# Mutating an antibody Fv against a bacterial transcriptional regulator

The target was the C-terminal region of a transcriptional regulatory protein from Eubacteriales.

Target sequence: MAILRRVYSPPRQAQLPVFRLGKRVIDLEGSLVRHESAEYPLTAKEHALLLKLYENRNRIVTSDALCQAAWNDDYYGYENTLMVHIRRIREKIEDDPSSPEYLLTVRGLGYKLIVRE

Starting Fv: VH: EVQLQESGPSLVKPSQTLSLTCSVTGDPKDDDFWSWIRKFPGNKLEYMGYIYDEGDTRYHPSLKSRISITRDTSKNQYYLQLNSVTTEDTATYYCASDAQGVWGAGTTVTVSS VL: DIVLTQSPATLSVTPGDSVSLSCRASQSVEDYLHWYQQKSHESPRLLIKYATTRMSGIPSRFSGSGSGTDFTLSINSVETEDFGMYFCQQLDSFPYTFGGGTKLEIK

The two are predicted to dock like this:
Amino acid sequence: MAILRRVYSPPRQAQLPVFRLGKRVIDLEGSLVRHESAEYPLTAKEHALLLKLYENRNRIVTSDALCQAAWNDDYYGYENTLMVHIRRIREKIEDDPSSPEYLLTVRGLGYKLIVRE
Amino acid sequence: EVQLQESGPSLVKPSQTLSLTCSVTGDPKDDDFWSWIRKFPGNKLEYMGYIYDEGDTRYHPSLKSRISITRDTSKNQYYLQLNSVTTEDTATYYCASDAQGVWGAGTTVTVSS
Amino acid sequence: DIVLTQSPATLSVTPGDSVSLSCRASQSVEDYLHWYQQKSHESPRLLIKYATTRMSGIPSRFSGSGSGTDFTLSINSVETEDFGMYFCQQLDSFPYTFGGGTKLEIK
């Protein structure tokens, strides 16, 4: 007999993504980046930024949308703070943060996370 | 390794515009924030603002109406312009590479009649 | 603006002593805090980035710790070249702000 969703309701827990960027595993459930034998923890703001970017992967996320995700409405208009945190994320996910492959700047608009199969 | 050197006047009269140049030599990295910081008498530091990439700028809110940071990539130079100065703007001015944590030697500017 | 309060304002020590310098933020800056050293007539030098990461070329006697609001720069066995000013800087929220500094001086 097939189990229907309405008959069985599993515990409601956040299912946070785990995905790959090249040889790195981005584990948002554990809030860390794994690369080779090293682990790099994500701060709460870095986690929020990466989650927002991943949910909209391969599409542009505006700077305002990212700021709202990481700083909520209290940080309205603080795009330069975003740039510092994006740089720190790139240090964890890019081979060369100065020439990013995955977390791209889209000038005048925001950022884009490139996730490939 | 990157090196930074500030240049400009050491004395400026009130109400005039302070203009400083930061000359960058060595191995500047792409994707950096090029900033101006000043140190007041009494050792208080103030992050004045930065220029990033191809011209994105951000300024301290208290300076936003008076400050301009620009760049000339062909000369590897960055510029600070601070309008309508008062004696409260007397400070040592530094330029810096934020990503590399490297600062210039600083230039002391006195605003006095 | 996020206020960084450094204490003590002055720390007088003999070479060989071990010391701790405090930086306290008015709100959490996570680990977005840097430590700088500035000696007389020199430019500031970045010692520790992101609270705990020692910059290349910085002696191992320097270490950083803390997160959130309370941060410490430790110098194990102070050497004569270590005397000078020490500043913390937060980079979590613009405008980026600095602490008032701690002067490390010879006793």
């Amino acid at each position: 007999m097939a189990i229907l969703r309405r008959v069985y309701s599993p515990p409601r827990q956040a299912q946070l993504p785990v995905f790959r960027l090249g040889k790195r595993v981005i584990d948002l459930e554990g809030s860390l980046v794994r690369h080779e034998s090293a682990e790099y923890p994500l701060t709460a703001k870095e986690h929020a930024l990466l989650l927002k970017l991943y949910e909209n992967r391969n599409r542009i996320v505006t700077s305002d949308a990212l700021c709202q995700a990481a700083w909520n409405d209290d940080y309205y208009g603080y795009e330069n703070t975003l740039m510092v945190h994006i740089r720190r994320i790139r240090e964890k996910i890019e081979d060369d943060p100065s020439s990013p492959e995955y977390l791209l700047t889209v000038r005048g608009l925001g950022y884009k996370l490139i996730v490939r199969e | 390794e990157v090196q930074l050197q500030e240049s400009g006047p050491s004395l400026v009269k009130p109400s005039q515009t302070l203009s400083l140049t930061c000359s960058v030599t060595g191995d500047p990295k792409d994707d950096d924030f090029w900033s101006w910081i000043r140190k007041f008498p009494g050792n208080k530091l103030e992050y004045m603002g930065y220029i990033y990439d191809e011209g994105d700028t951000r300024y301290h809110p208290s300076l936003k109406s008076r400050i301009s940071i620009t760049r000339d990539t062909s000369k590897n130079q960055y510029y600070l312009q601070l309008n309508s100065v008062t004696t409260e703007d007397t400070a040592t001015y530094y330029c810096a590479s934020d990503a590399q944590g490297v600062w210039g030697a600083g230039t002391t500017v006195t605003v006095s009649s | 603006d996020i206020v960084l309060t450094q204490s003590p304002a002055t720390l007088s020590v003999t070479p060989g002593d071990s010391v701790s310098l405090s930086c306290r933020a008015s709100q959490s800056v996570e680990d977005y805090l840097h430590w700088y050293q500035q000696k007389s007539h020199e430019s500031p030098r970045l010692l520790i980035k992101y609270a705990t990461t020692r910059m290349s070329g910085i002696p191992s006697r320097f270490s950083g710790s803390g997160s959130g609001t309370d941060f410490t720069l430790s110098i194990n066995s102070v050497e004569t070249e270590d005397f000078g000013m020490y500043f913390c800087q937060q980079l979590d929220s613009f405008p980026y702000t600095f602490g008032g500094g701690t002067k490390l001086e010879i006793k």

The modelled site spanned target helix residues, including K45, E46, M83, V84, H85, R87 and R88, and loop residues such as T43, T81, S98 and R107. Binder residues are marked VH or VL and numbered sequentially along each chain. All structures and effects came from computation, and none was measured in an experiment. Each round was compared with the reference, the best design up to that point.

## Round 1

Introducing VH D30->E and VL E30->P gave a decline in predicted binding. An acid in CDR-H1 grew longer, while one in CDR-L1 became a rigid proline. Neither this variant nor the starting Fv could be placed reliably on the target, so contacts offered no explanation.

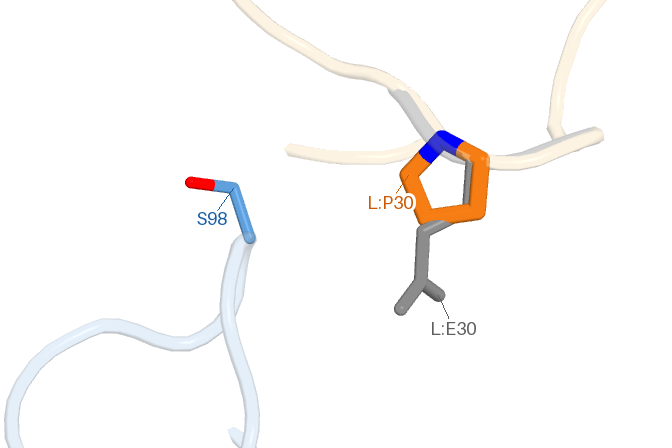
VL E30->P near target S98, with the old binder overlaid on the new pose (old side chain gray, new orange, target blue). Here and below, any dashes link polar atoms that lie close in one sampled model; the text counts only contacts that most of the models share.

## Round 2

The outcome of VL D92->Q and VL F94->Q was a predicted loss of binding. CDR-L3 gave up a charge and an aromatic ring for two amides, and the binding mode remained uncertain.

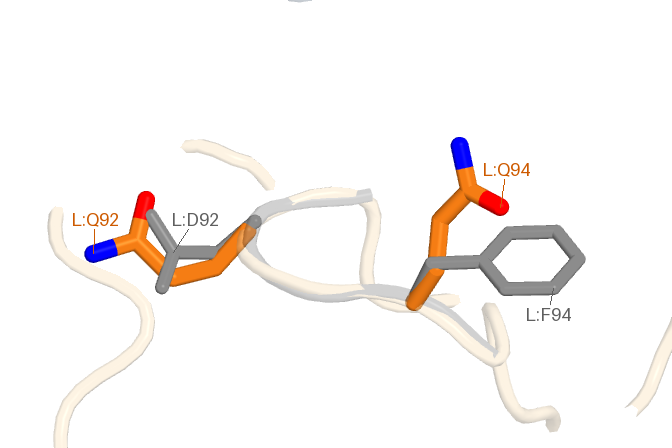
VL D92->Q and F94->Q, old binder overlaid on the new pose, with no target residue near enough to draw.

## Round 3

With VH Y50->R and VL Y32->M, the binder was predicted to grip the target worse. CDR-H2 and CDR-L1 each lost a tyrosine, but no dependable structure showed which mattered.

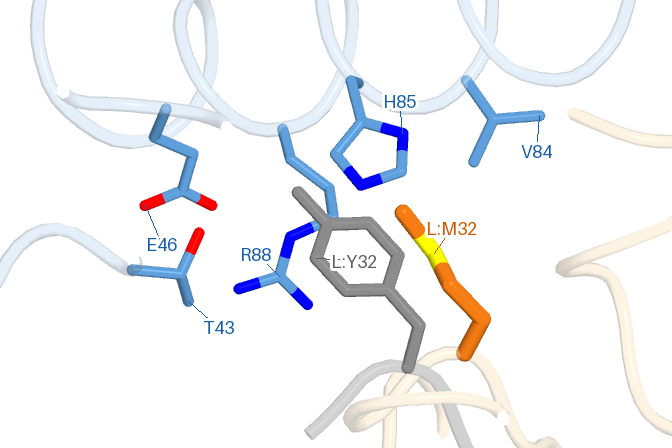
VL Y32->M among target T43, E46, V84, H85 and R88.

## Round 4

VH F33->A with VL D31->Y destabilized the modelled complex. The pair removed a ring from CDR-H1 and put one in place of an acid in CDR-L1, without settling where the Fv sat.

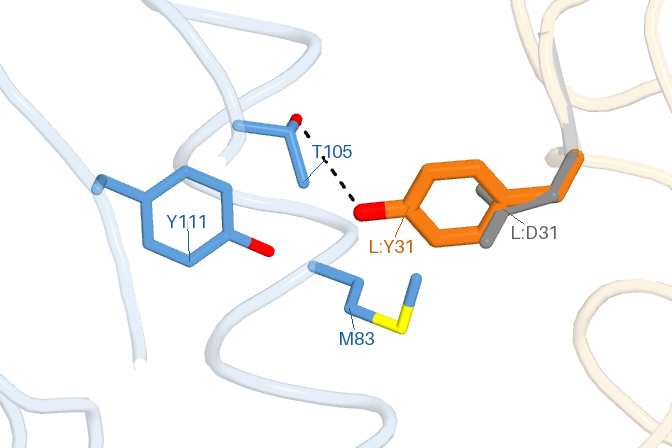
VL D31->Y near target M83, T105 and Y111, old binder overlaid on the new pose.

## Round 5

Introducing VL Y50->H lowered predicted binding. The smaller, more polar ring may have suited CDR-L2 less well, though there were no trustworthy contacts to check.

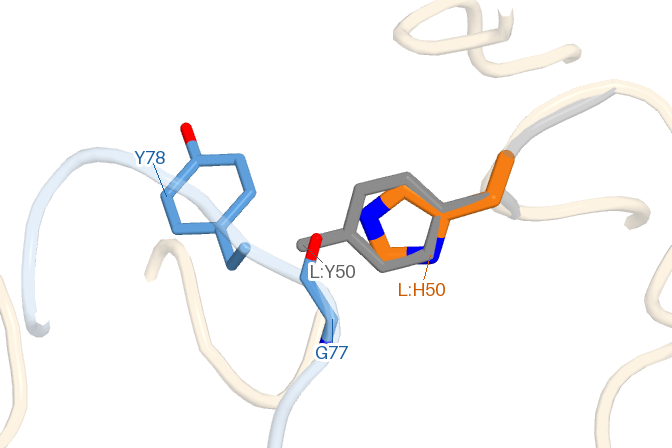
VL Y50->H near target G77 and Y78, old binder overlaid on the new pose.

## Round 6

The outcome of VL Y50->Q and VL Y96->T was a loss of computed binding. Smaller polar residues replaced aromatics in CDR-L2 and CDR-L3, and the interface stayed unresolved.

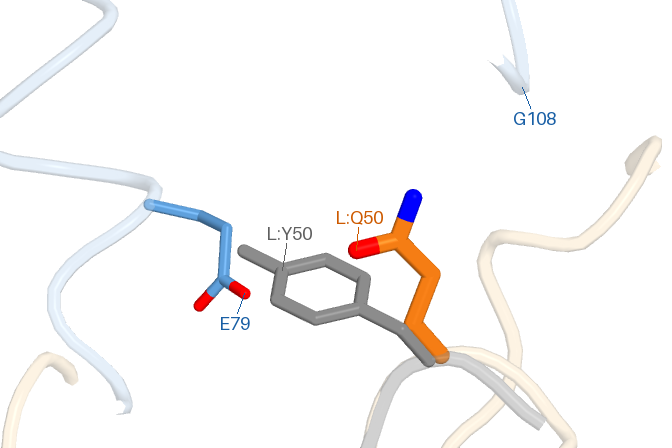
VL Y50->Q near target E79 and G108, old binder overlaid on the new pose.

## Round 7

With VH Y52->H and VL Y32->H, the expected grip weakened. Histidines replaced tyrosines in CDR-H2 and CDR-L1, again without a credible placement on the target.

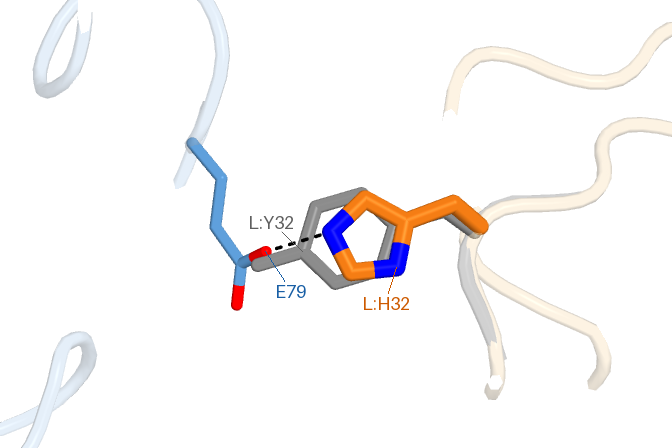
VL Y32->H near target E79, old binder overlaid on the new pose.

## Round 8

VH K29->R destabilized the predicted complex. CDR-H1 kept its positive charge, and the structure was too uncertain to supply a reason. The starting Fv remained the reference.

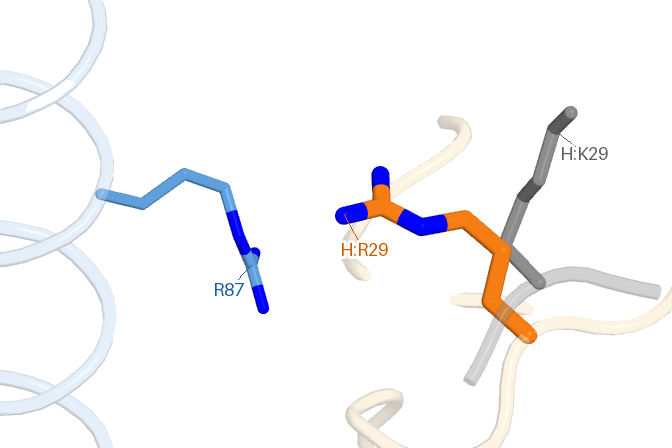
VH K29->R near target R87, old binder overlaid on the new pose.

## Round 9

Introducing VH D53->Y and VH E54->D gave a large improvement in predicted binding, and the Fv now took up a well-defined position. In CDR-H2, VH D54 rested against target R107, while VH Y53 only grazed it.

An acid suits an arginine neighbour, although no salt bridge was seen. Removing one of two adjacent acids may also have eased repulsion within the loop. Neither mutation could be credited alone, and both entered the new reference.

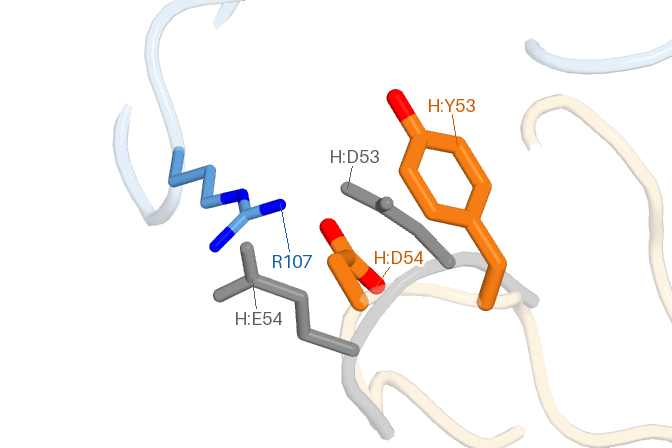
VH D53->Y and E54->D beside target R107.

## Round 10

The outcome of VL D31->G and VL F94->L was a large predicted loss of binding. VL D31 in CDR-L1 had formed a salt bridge with target R88, whereas glycine merely brushed target T43. In CDR-L3, leucine packed against target N80, where phenylalanine had skimmed target Y78 through T81.

Elsewhere, VL L91 lost its packing against target V84, and VH D31 gained a salt bridge to target R87. Losing the bridge to target R88 was a plausible cause of the decline, but the pairing left that unproven.

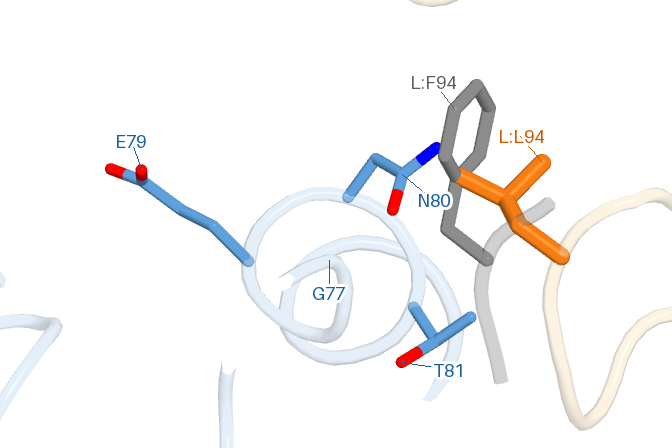
VL F94->L beside target G77, E79, N80 and T81.

## Round 11

With VH D30->T, the binder was predicted to grip far worse. This CDR-H1 aspartate had made no consistent target contact, yet with threonine the Fv could no longer be placed reliably. The contacts did not explain why.

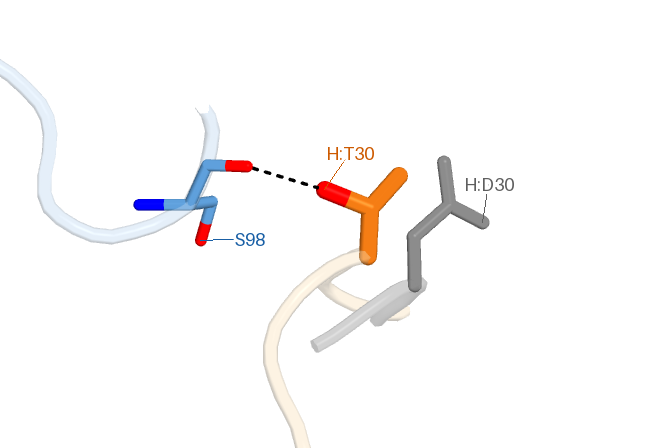
VH D30->T beside target S98.

## Round 12

VL Y32->H greatly destabilized the modelled complex. The CDR-L1 tyrosine had hydrogen-bonded to target E46 and packed against target E46, V84, H85 and R88. With histidine, the binding mode became uncertain. The shorter side chain probably could not both fill that space and reach the acid.

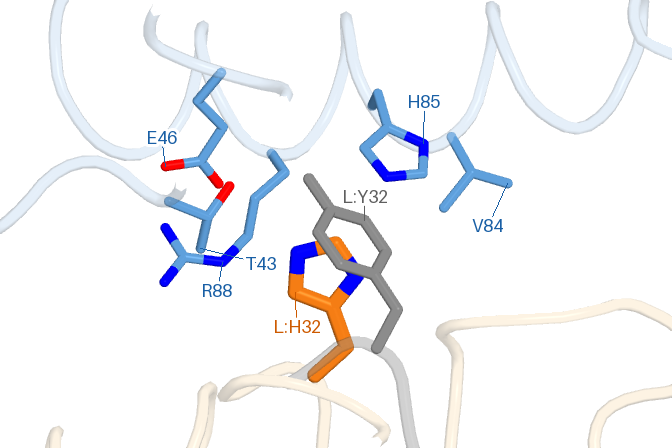
VL Y32->H among target T43, E46, V84, H85 and R88.

## Round 13

Introducing VH K29->R improved predicted binding, and this variant became the reference. The lysine had lightly touched target S98, while arginine made no lasting target contact. Elsewhere, VH K64 gained a salt bridge to target E79, VL F94 settled against target T81, and VH D31 lost a salt bridge to target R90.

The benefit therefore seemed indirect. The same mutation had hurt in round 8, before the CDR-H2 changes, so its value depended on the surrounding sequence.

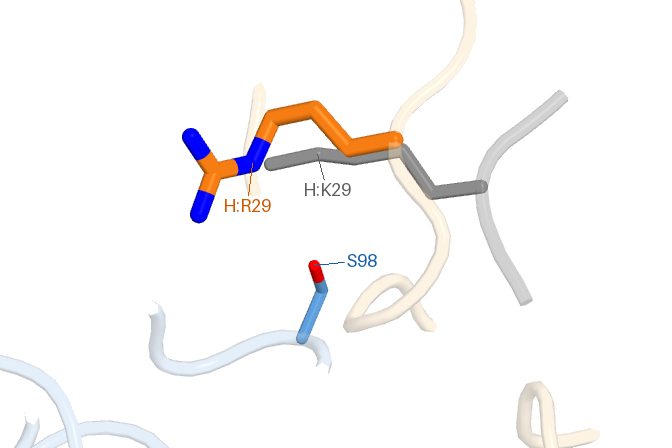
VH K29->R near target S98.

## Round 14

The outcome of VH Y50->Q was a large loss of computed binding. This CDR-H2 tyrosine had hydrogen-bonded to target T81 and lain against target M83, and without it the Fv had no dependable placement. Glutamine can form hydrogen bonds, but presumably lacked the reach and broad ring face to do both jobs.

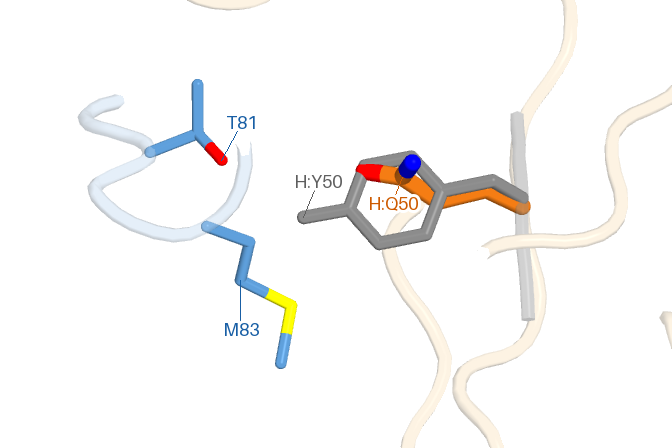
VH Y50->Q beside target T81 and M83, with the variant overlaid on the earlier design's pose.

## Round 15

With VH D30->T and VH Y52->Q, the binder was predicted to grip better. Threonine hydrogen-bonded to the backbone of target S98, which aspartate had only grazed. In CDR-H2, glutamine preserved the tyrosine's packing against target M83. The salt bridge from VH K64 to target E79 disappeared, suggesting it was dispensable.

The new hydrogen bond may have helped, but the same threonine had fared badly in round 11. It apparently needed VH R29, VH Q52 or both. The pair was carried into the reference.

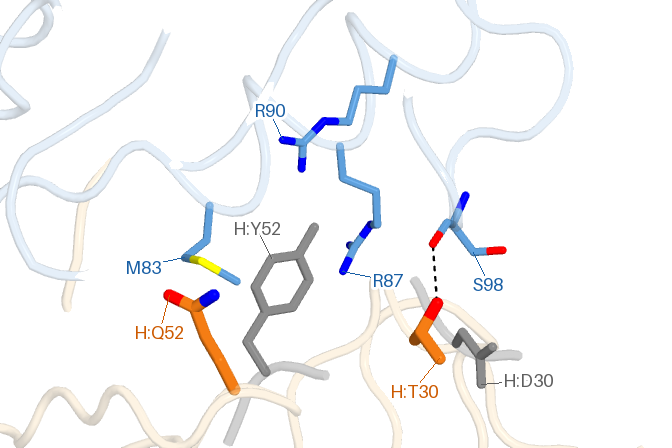
VH D30->T and Y52->Q with target M83, R87, R90 and S98.

## Round 16

VL Y32->F with VL Y96->F greatly destabilized the predicted complex and left its geometry uncertain. Both rings stayed, and only their hydroxyls went. VL Y32 had hydrogen-bonded to target E46, while VL Y96 in CDR-L3 had packed against target T81 and V84. The missing bond was the likelier cause, though neither mutation was tested alone.

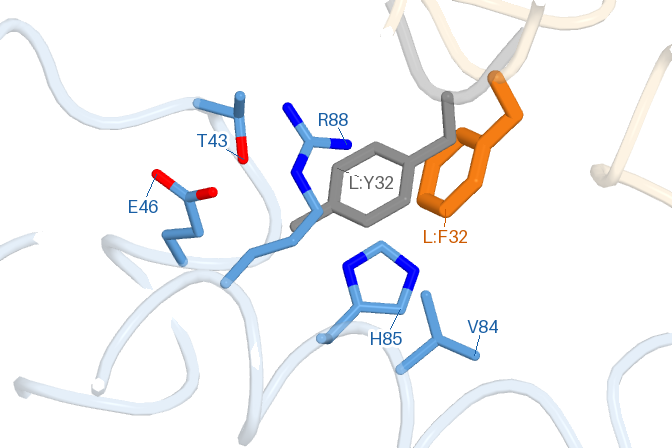
VL Y32->F among target T43, E46, V84, H85 and R88.

## Round 17

Introducing VH R58->I and VL Y32->L gave a steep decline in predicted binding, with no reliable binding mode. VH R58 in CDR-H2 had hydrogen-bonded to the backbone of target Y78 and N80, which an isoleucine side chain cannot do. Leucine likewise could not replace the bond from VL Y32 to target E46. Either loss might have been enough.

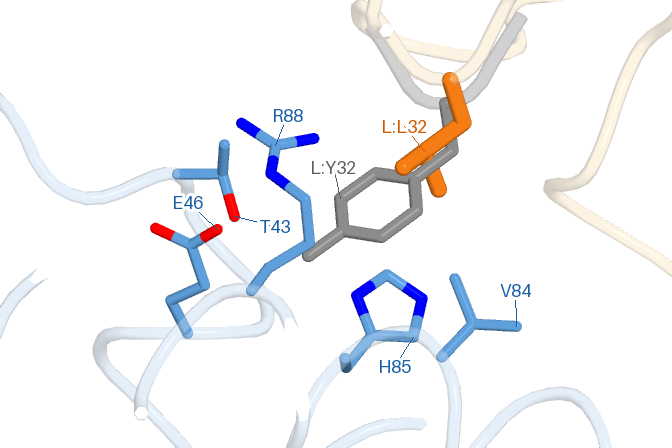
VL Y32->L among target T43, E46, V84, H85 and R88.

## Round 18

The outcome of VL E30->Q was a large predicted loss of binding. Glutamine kept this CDR-L1 glutamate's contacts: packing against target T43 and K45, and hydrogen bonds to target T43 and the backbone of A44 and K45.

However, VL D31 now lay near the like-charged target E46, and packing was lost between VH D31 and target R87 and between VL L91 and target V84. A new bond from VH R58 to the backbone of target Y76 did not compensate. The negative charge near target K45 may have helped align the wider interface.

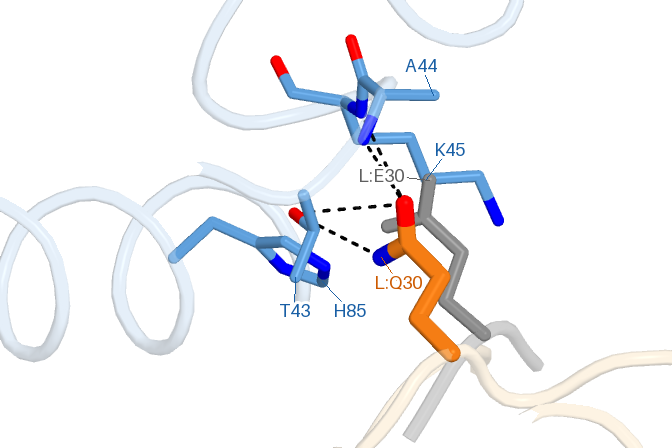
VL E30->Q beside target T43, A44, K45 and H85.

## The best design and what the predictions favored

The round 15 design was best overall, with far better predicted binding than the start and a confidently modelled interface. It carried VH K29->R, D30->T, Y52->Q, D53->Y and E54->D, with VL unchanged.

Final Fv: VH: EVQLQESGPSLVKPSQTLSLTCSVTGDPRTDDFWSWIRKFPGNKLEYMGYIQYDGDTRYHPSLKSRISITRDTSKNQYYLQLNSVTTEDTATYYCASDAQGVWGAGTTVTVSS VL: DIVLTQSPATLSVTPGDSVSLSCRASQSVEDYLHWYQQKSHESPRLLIKYATTRMSGIPSRFSGSGSGTDFTLSINSVETEDFGMYFCQQLDSFPYTFGGGTKLEIK

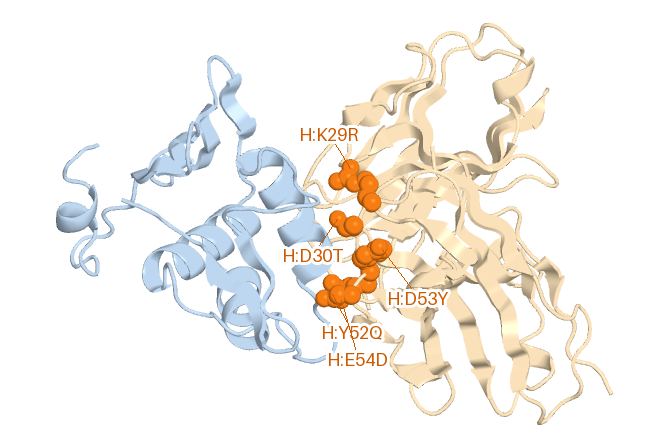
The final complex, with the target pale blue, the binder pale orange and side chains that differ from the start as orange spheres.

In VL, the predictions favored tyrosine at 32, with its ring against target V84, H85 and R88 and its hydroxyl at target E46. Around it they favored acids facing basic residues: VL E30 near target K45 and, on less direct evidence, VL D31 and D92 bridging to target R88 and K45 respectively. VL L91, VL Y96 and VH F33 supplied hydrophobic cover for target V84.

In VH, they favored tyrosine at 50 against target T81 and M83, and the Y53 and D54 pair beside target R107. A hydrogen-bond donor at VH 58 probably helped hold the target loop at Y78 and N80. VH R29 was favored only after the changes at VH 53 and 54, and VH T30 only in the company of VH R29 and Q52.

The predictions argued against replacing VL Y32 or VH Y50 and against neutralizing the CDR-L1 acids, even through a change as modest as glutamate to glutamine.